Tuning a nanobody against YdgT

A tyrosine juts from a helix of YdgT, a transcription modulator from Salmonella paratyphi A, offering a ring to pack against and a hydroxyl to hydrogen-bond with. Here we compare a series of nanobody variants at that site. All structures and outcomes are computed rather than measured, so read every effect on binding as a prediction.

Target: MTVQDYLLKFRKISSLESLEKLFDHLNYTLTDDMDIVNMYRAADHRRAELVSGGRLFDVGQVPQSVWRYVQ

Starting nanobody: EVQLVESGGGLVKPGGSLRLSCAASGRTDRIIVYAWFRQAPGKEREFVSAIFGGRNTYYADSVKGRFTISRDNAKNSLYLQMNSLRAEDTAVYYCAAGWLYTGMFDSENYSYWGQGTLVTVSS

Computed backbone of the complex, before any changes:
Amino acid sequence: MTVQDYLLKFRKISSLESLEKLFDHLNYTLTDDMDIVNMYRAADHRRAELVSGGRLFDVGQVPQSVWRYVQ
Amino acid sequence: EVQLVESGGGLVKPGGSLRLSCAASGRTDRIIVYAWFRQAPGKEREFVSAIFGGRNTYYADSVKGRFTISRDNAKNSLYLQMNSLRAEDTAVYYCAAGWLYTGMFDSENYSYWGQGTLVTVSS
């Protein structure tokens, strides 16, 4: 699955708490190296959206200033 | 701030092995990705391997099966075991650290860098 595919899954969730539960589940169940990488990258992207008041960004288009609020 | 110091580079014959180390110090509590990059003369810095999310690892295709990334949390150290070395592996190897997964493969997205350690693979 791609970064975009995982991002669409995470976009069904509207809170960081619920995001982290889905992330933990996927982290436990995924076994393919690229799937894990893409899931982790999509989770960061969705964290950035949620800390921006739910504003949506295309993959690769999160403003640099937003990343300061993730993690 | 975070300081990264590489060691273990040197001259090795094709087919040989070398182990690189990277000692991390300072405020490492926010670091979630550690990576190795390399830069050959006249080339762009390229991704070699990353370790992230505890024990997850990823390797560039050119090194997969020959290189192993690992970390010792107690020593706050990152390692790269390089086996079956080839002339094409000749480069300066850099340790990198960051707090974002999204840019894992892009050198521009890492916040902290070591000084580099030279690996020369030659007959």

Numbering is sequential along each chain, without an antibody scheme. That tyrosine is the target's Tyr40. At the start, the binder's CDR2 loop covers it along with nearby Ile36 and Val37, while CDR3 reaches target Asp44 and Trp67. Every change is made to the binder, and each round is compared with the running best.

Problem: Round 1 changes isoleucine 32 to lysine in CDR1, where the isoleucine makes no lasting contact. How would you describe the impact on binding?

Solution: Positive, the prediction says, and this becomes the running best. Lys32 only grazes target Gln71, too little to explain the gain.

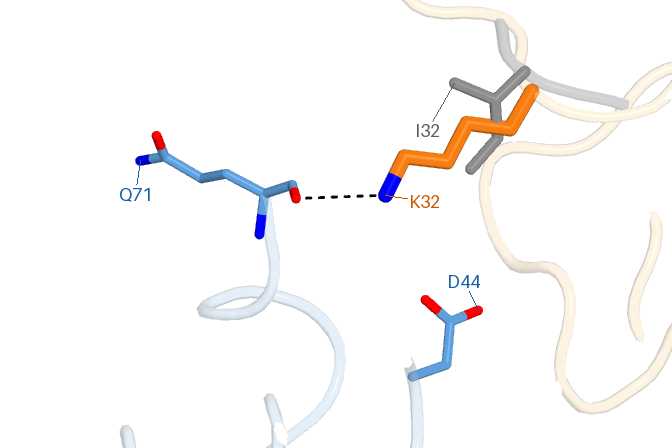
Isoleucine 32 to lysine near target Asp44 and Gln71, with the old side chain gray, the new one orange and target residues blue. Only one of the repeated predictions is pictured each time, with dashes for its possible hydrogen bonds; some don't hold up in repeat predictions, and the text doesn't count them.

Problem: Round 2 changes tyrosine 101 to tryptophan in CDR3. The tyrosine rests against target Tyr40 and Asp44, and its backbone hydrogen-bonds to Asp44. Is the variant an improvement?

Solution: No; predicted binding is about the same, so the tyrosine stays. Tryptophan keeps those contacts and adds target Phe23, which suggests that extra ring surface buys little here.

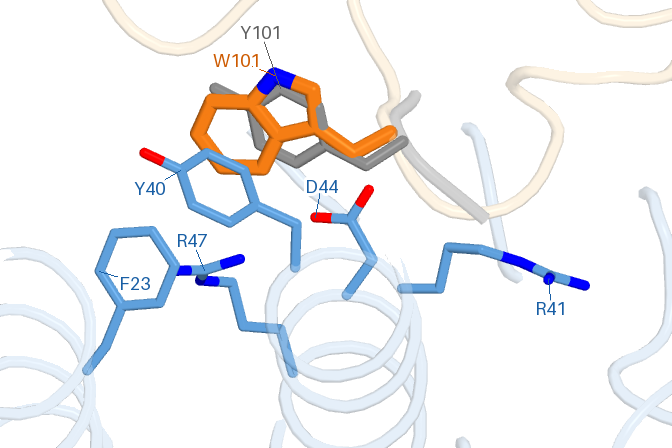
Tyrosine 101 to tryptophan, with target Phe23, Tyr40 and Asp44.

Problem: Round 3 changes phenylalanine 52 to asparagine in CDR2 and leucine 100 to glycine in CDR3. The phenylalanine sits on target Ile36, Val37 and Tyr40, the leucine on Trp67 and Val70. Harmful or helpful?

Solution: Very harmful, by prediction, and the pair is dropped. No reliable bound arrangement emerges. Stripping two hydrophobic contacts is a plausible cause, though their effects cannot be separated.

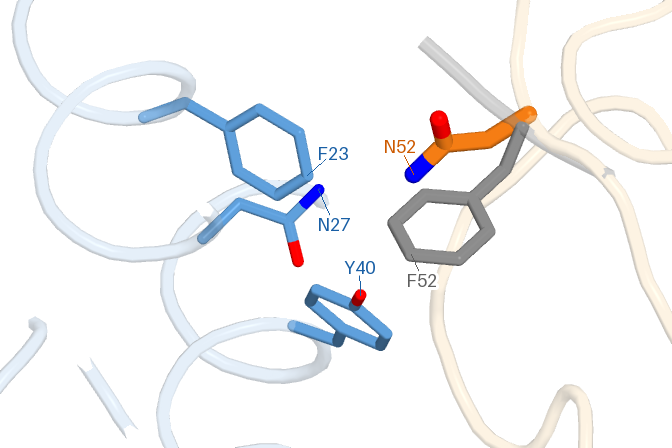
Phenylalanine 52 to asparagine near target Phe23, Asn27 and Tyr40, with the old binder overlaid on the new pose.

Problem: Round 4 changes arginine 30 to asparagine in CDR1 and phenylalanine 105 to glycine in CDR3. The arginine brushes target Gln71, while the phenylalanine leans on Val37 and Arg41. Is the effect enhancing, neutral or detrimental?

Solution: Strongly detrimental to predicted affinity, so neither is kept. The binder cannot be placed with confidence. Losing the ring may remove useful packing, but the arginine could matter too.

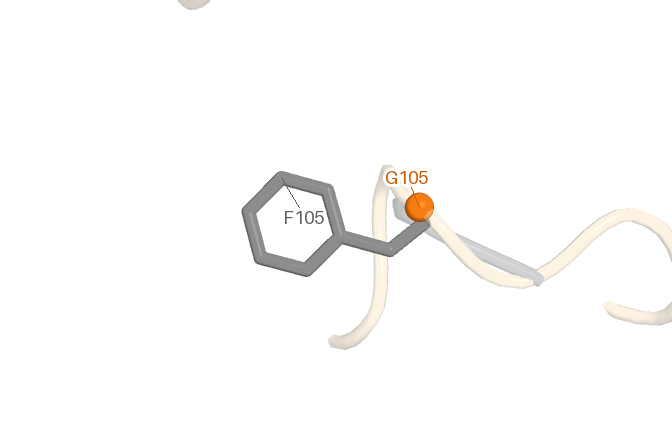
Phenylalanine 105 to glycine, with the old binder overlaid on the new pose and no target residue close enough to draw.

Problem: Round 5 changes phenylalanine 52 to methionine and glycine 53 to tyrosine in CDR2. The phenylalanine covers target Ile36, Val37 and Tyr40, and the glycine just reaches Tyr40. What is the impact on binding?

Solution: Negative, as computed, and the running best stands. The pose is too uncertain to read contacts from; a large ring in place of glycine might crowd the loop.

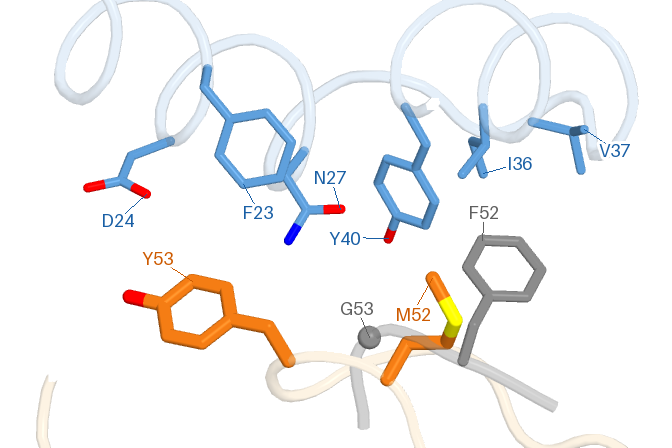
Phenylalanine 52 to methionine and glycine 53 to tyrosine, with target Phe23, Ile36, Val37 and Tyr40.

Problem: Round 6 changes tyrosine 58 to glutamate in CDR2 and tyrosine 101 to methionine. The first lies against target Asp33, Met34 and Val37, the second against Tyr40 and Asp44. Does this improve binding?

Solution: No; modelled binding is roughly level, and neither is kept. Glu58 makes no stable contact, while Met101 meets target Tyr40 and Arg41 and retains the backbone bond to Asp44. The pose shifts and binder Lys32 forms a salt bridge with target Glu20, perhaps offsetting the lost packing.

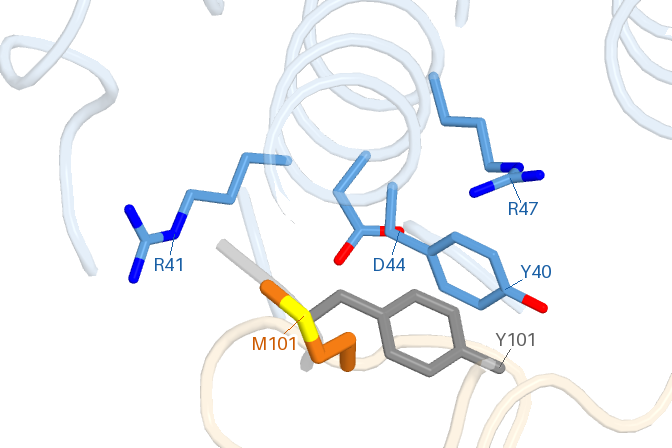
Tyrosine 101 to methionine, with target Tyr40, Arg41 and Asp44.

Problem: Round 7 changes phenylalanine 52 to isoleucine and tyrosine 101 to valine. Both rings touch target Tyr40, the first also Ile36 and Val37, the second Asp44. Is the pair harmful or helpful?

Solution: Helpful, the prediction suggests, and both join the running best. Each new side chain contacts target Phe23 and Tyr40, with backbone bonds from Ile52 to target Asn27 and from Val101 to target Asp44. The binder shifts, giving up its Tyr58 packing and pairing Lys32 with target Glu20. Together, the smaller hydrophobic side chains may fit better around the target's rings.

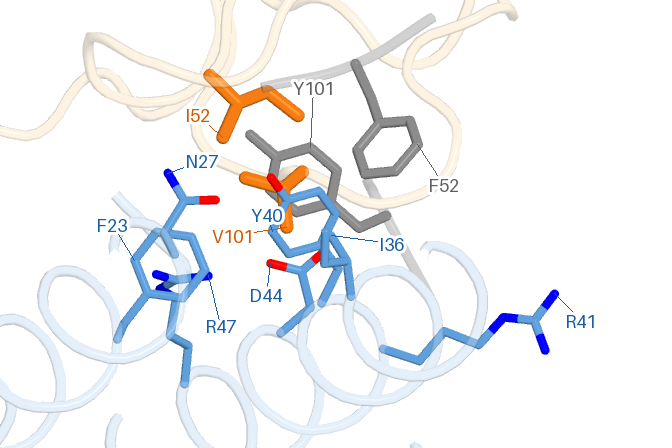
Tyrosine 101 to valine and phenylalanine 52 to isoleucine, with target Phe23, Asn27, Tyr40 and Asp44.

Problem: Round 8 changes lysine 32 to tyrosine. The lysine pairs with target Glu20 but also sits near the like charge of target Arg47. Enhancing, neutral or detrimental?

Solution: Sharply detrimental to computed affinity, so the lysine stays. Tyr32 settles on target Phe23 and Tyr40, the binder moves, and CDR2 loses hydrogen bonds to target Asn27 and Tyr28. A rigid, neutral ring seems to force a poorer fit than the flexible, charged lysine allows.

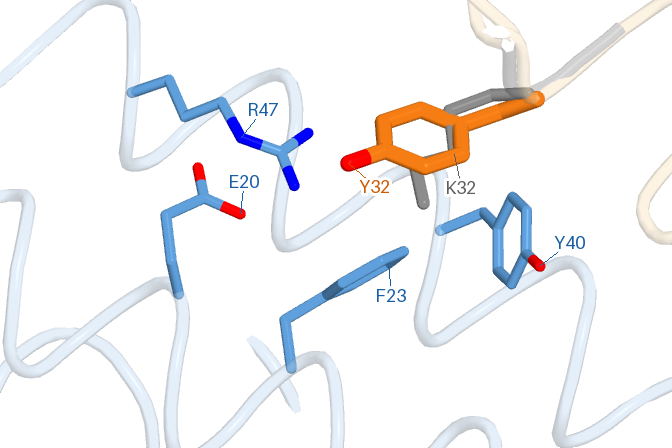
Lysine 32 to tyrosine near target Glu20, Phe23, Tyr40 and Arg47, with the old binder overlaid on the new pose.

Problem: Round 9 combines lysine 32 to tyrosine with asparagine 56 to leucine in CDR2. The lysine bridges to target Glu20, and the asparagine hydrogen-bonds to target Asn27 and Tyr40. How would you describe the impact?

Solution: Strongly negative in the prediction, and both are discarded. Leu56 reaches target Asp33 and Ile36, and Tyr32 again meets target Phe23 and Tyr40. Binder Arg30 takes over the Glu20 salt bridge, so leaving that acid unpaired is probably not the tyrosine's whole cost.

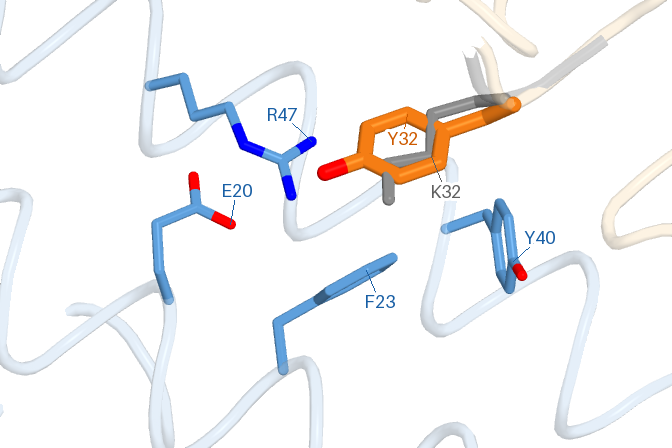
Lysine 32 to tyrosine, with target Glu20, Phe23, Tyr40 and Arg47 and the old binder superimposed on the new pose.

Problem: Round 10 changes asparagine 56 to isoleucine and leucine 100 to asparagine. The old asparagine bonds to target Asn27 and Tyr40; the leucine touches Asp44, Trp67 and Val70. Is this an improvement?

Solution: Yes, a predicted improvement, and both carry forward. Ile56 nestles against target Asp33, Ile36 and Val37, while Asn100 still touches target Asp44 and Trp67. In the shifted pose, binder Lys32 leaves target Glu20 for Tyr40. Covering a largely hydrophobic patch with isoleucine may help, but neither change is tested alone.

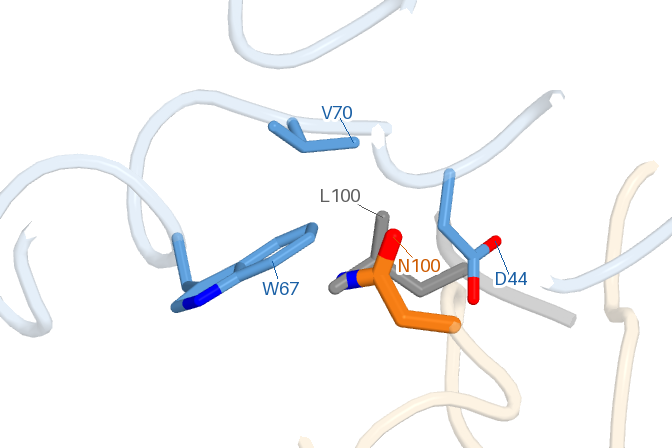
Leucine 100 to asparagine, with target Asp44, Trp67 and Val70.

Problem: Round 11 changes arginine 55 to leucine in CDR2 and threonine 102 to asparagine in CDR3. The arginine forms a salt bridge with target Asp33. The threonine touches target Trp67 and hydrogen-bonds to Asp44 through both backbone and side chain. Harmful or helpful?

Solution: Very harmful to expected binding, and neither is kept. No dependable pose appears, possibly because two polar anchors are disturbed at once.

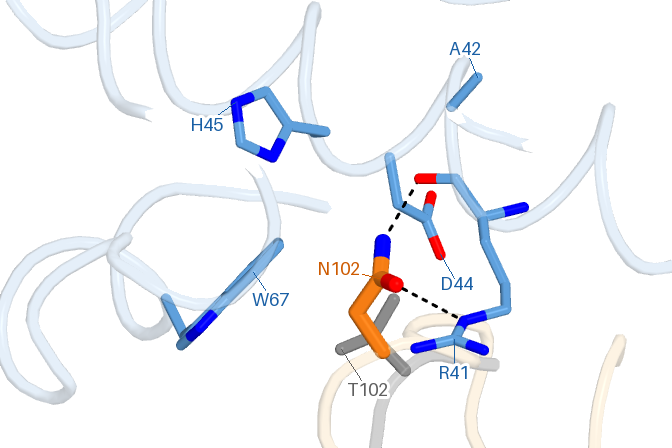
Threonine 102 to asparagine, with target Arg41, Asp44 and Trp67.

Problem: Round 12 changes tyrosine 58 to valine and threonine 102 to tryptophan. The tyrosine now only skims target Val37 and Arg41, while the threonine holds Asp44 and Trp67. How would you classify the effect?

Solution: Strongly detrimental, as modelled, so the running best stands. The binder's placement is uncertain. Tryptophan lacks threonine's hydroxyl and may be too big here, though the valine could contribute.

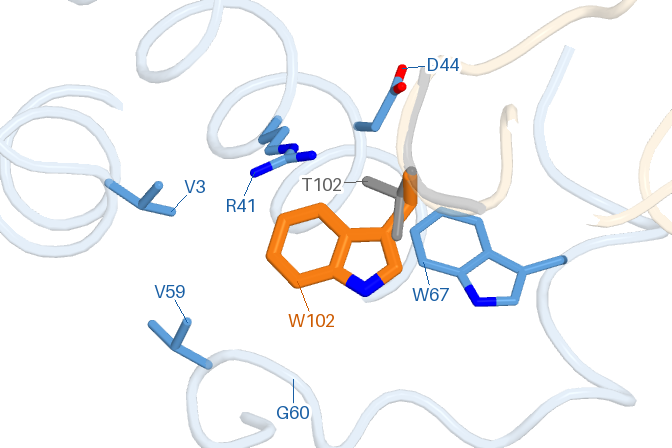
Threonine 102 to tryptophan, with target Arg41, Asp44 and Trp67.

Problem: Round 13 changes lysine 32 to methionine and arginine 55 to methionine. The lysine lies along target Phe23 and Tyr40, near Arg47, and the arginine pairs with target Asp33. What is the impact on binding?

Solution: Strongly negative, by prediction, and both are dropped. Met32 touches the same two rings, but Met55 finds no steady partner and binder Thr102 loses packing. The missing positive charges probably matter on this acid-rich surface, in unknown shares.

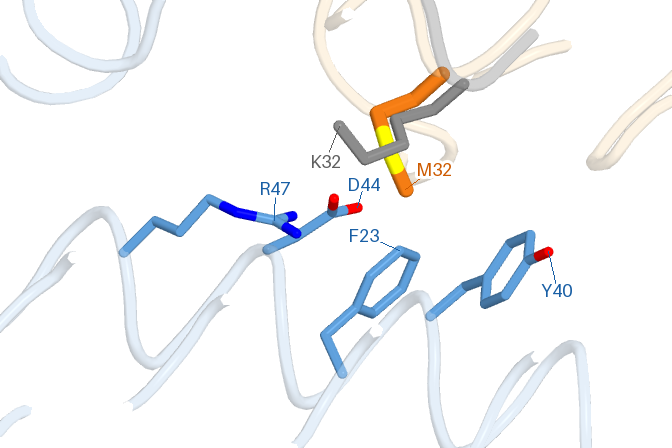
Lysine 32 to methionine, with target Phe23, Tyr40 and Arg47.

Problem: Round 14 changes arginine 30 to glutamate. The arginine now forms salt bridges with target Glu20 and Asp24. Does the variant improve binding?

Solution: No, a predicted regression, so the arginine stays. Glu30 merely brushes target Gln71, and binder Lys32 and Thr102 lose packing. Reversing the charge likely turns attraction to the two acids into repulsion.

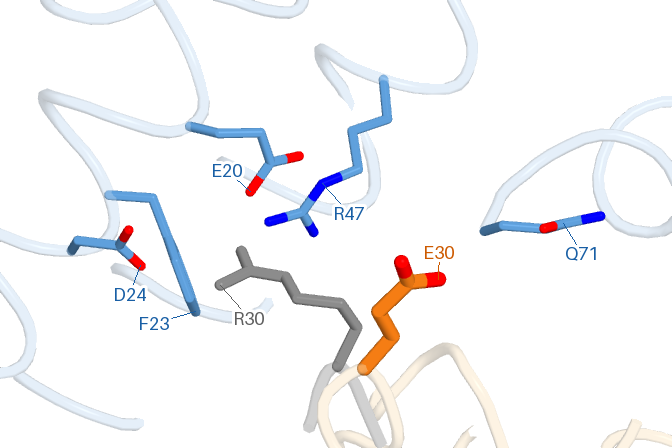
Arginine 30 to glutamate, with target Glu20, Asp24 and Gln71.

The overall best is the round 10 design, predicted to be far better than the start, with a confidently modelled interface. It carries isoleucine 32 to lysine, phenylalanine 52 to isoleucine, asparagine 56 to isoleucine, leucine 100 to asparagine and tyrosine 101 to valine.

Final nanobody: EVQLVESGGGLVKPGGSLRLSCAASGRTDRIKVYAWFRQAPGKEREFVSAIIGGRITYYADSVKGRFTISRDNAKNSLYLQMNSLRAEDTAVYYCAAGWNVTGMFDSENYSYWGQGTLVTVSS

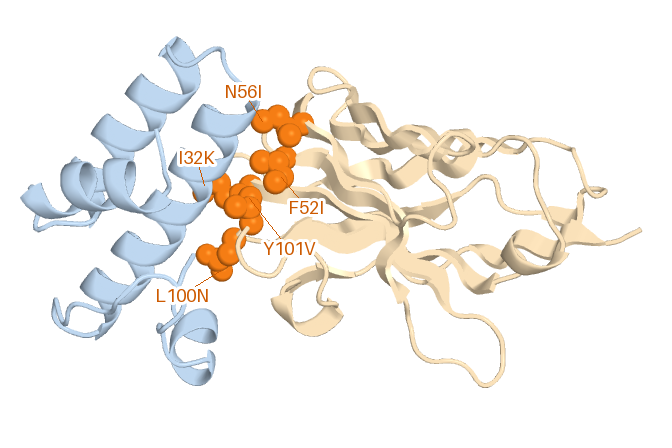
The whole final complex, with the target pale blue, the binder pale orange and side chains that differ from the start as orange spheres.

So what does YdgT want? The predictions favor compact, branched hydrophobic side chains in the middle: binder Ile52 and Val101 against target Tyr40, and binder Ile56 over target Ile36 and Val37. They also favor hydrogen bonds to target Asp44 from the backbone at binder positions 101 and 102, with small, polar Asn100 and Thr102 beside target Trp67.

Around that core, they favor positive side chains: binder Arg30 facing target Glu20 and Asp24, binder Arg55 facing target Asp33, and binder Lys32 along target Phe23 and Tyr40. They argue directly against tyrosine at 32 and glutamate at 30. On the weaker evidence of paired changes, they also discourage glycine at 100 or 105, asparagine at 52, a ring at 53, removing the charge at 55 and replacing Thr102.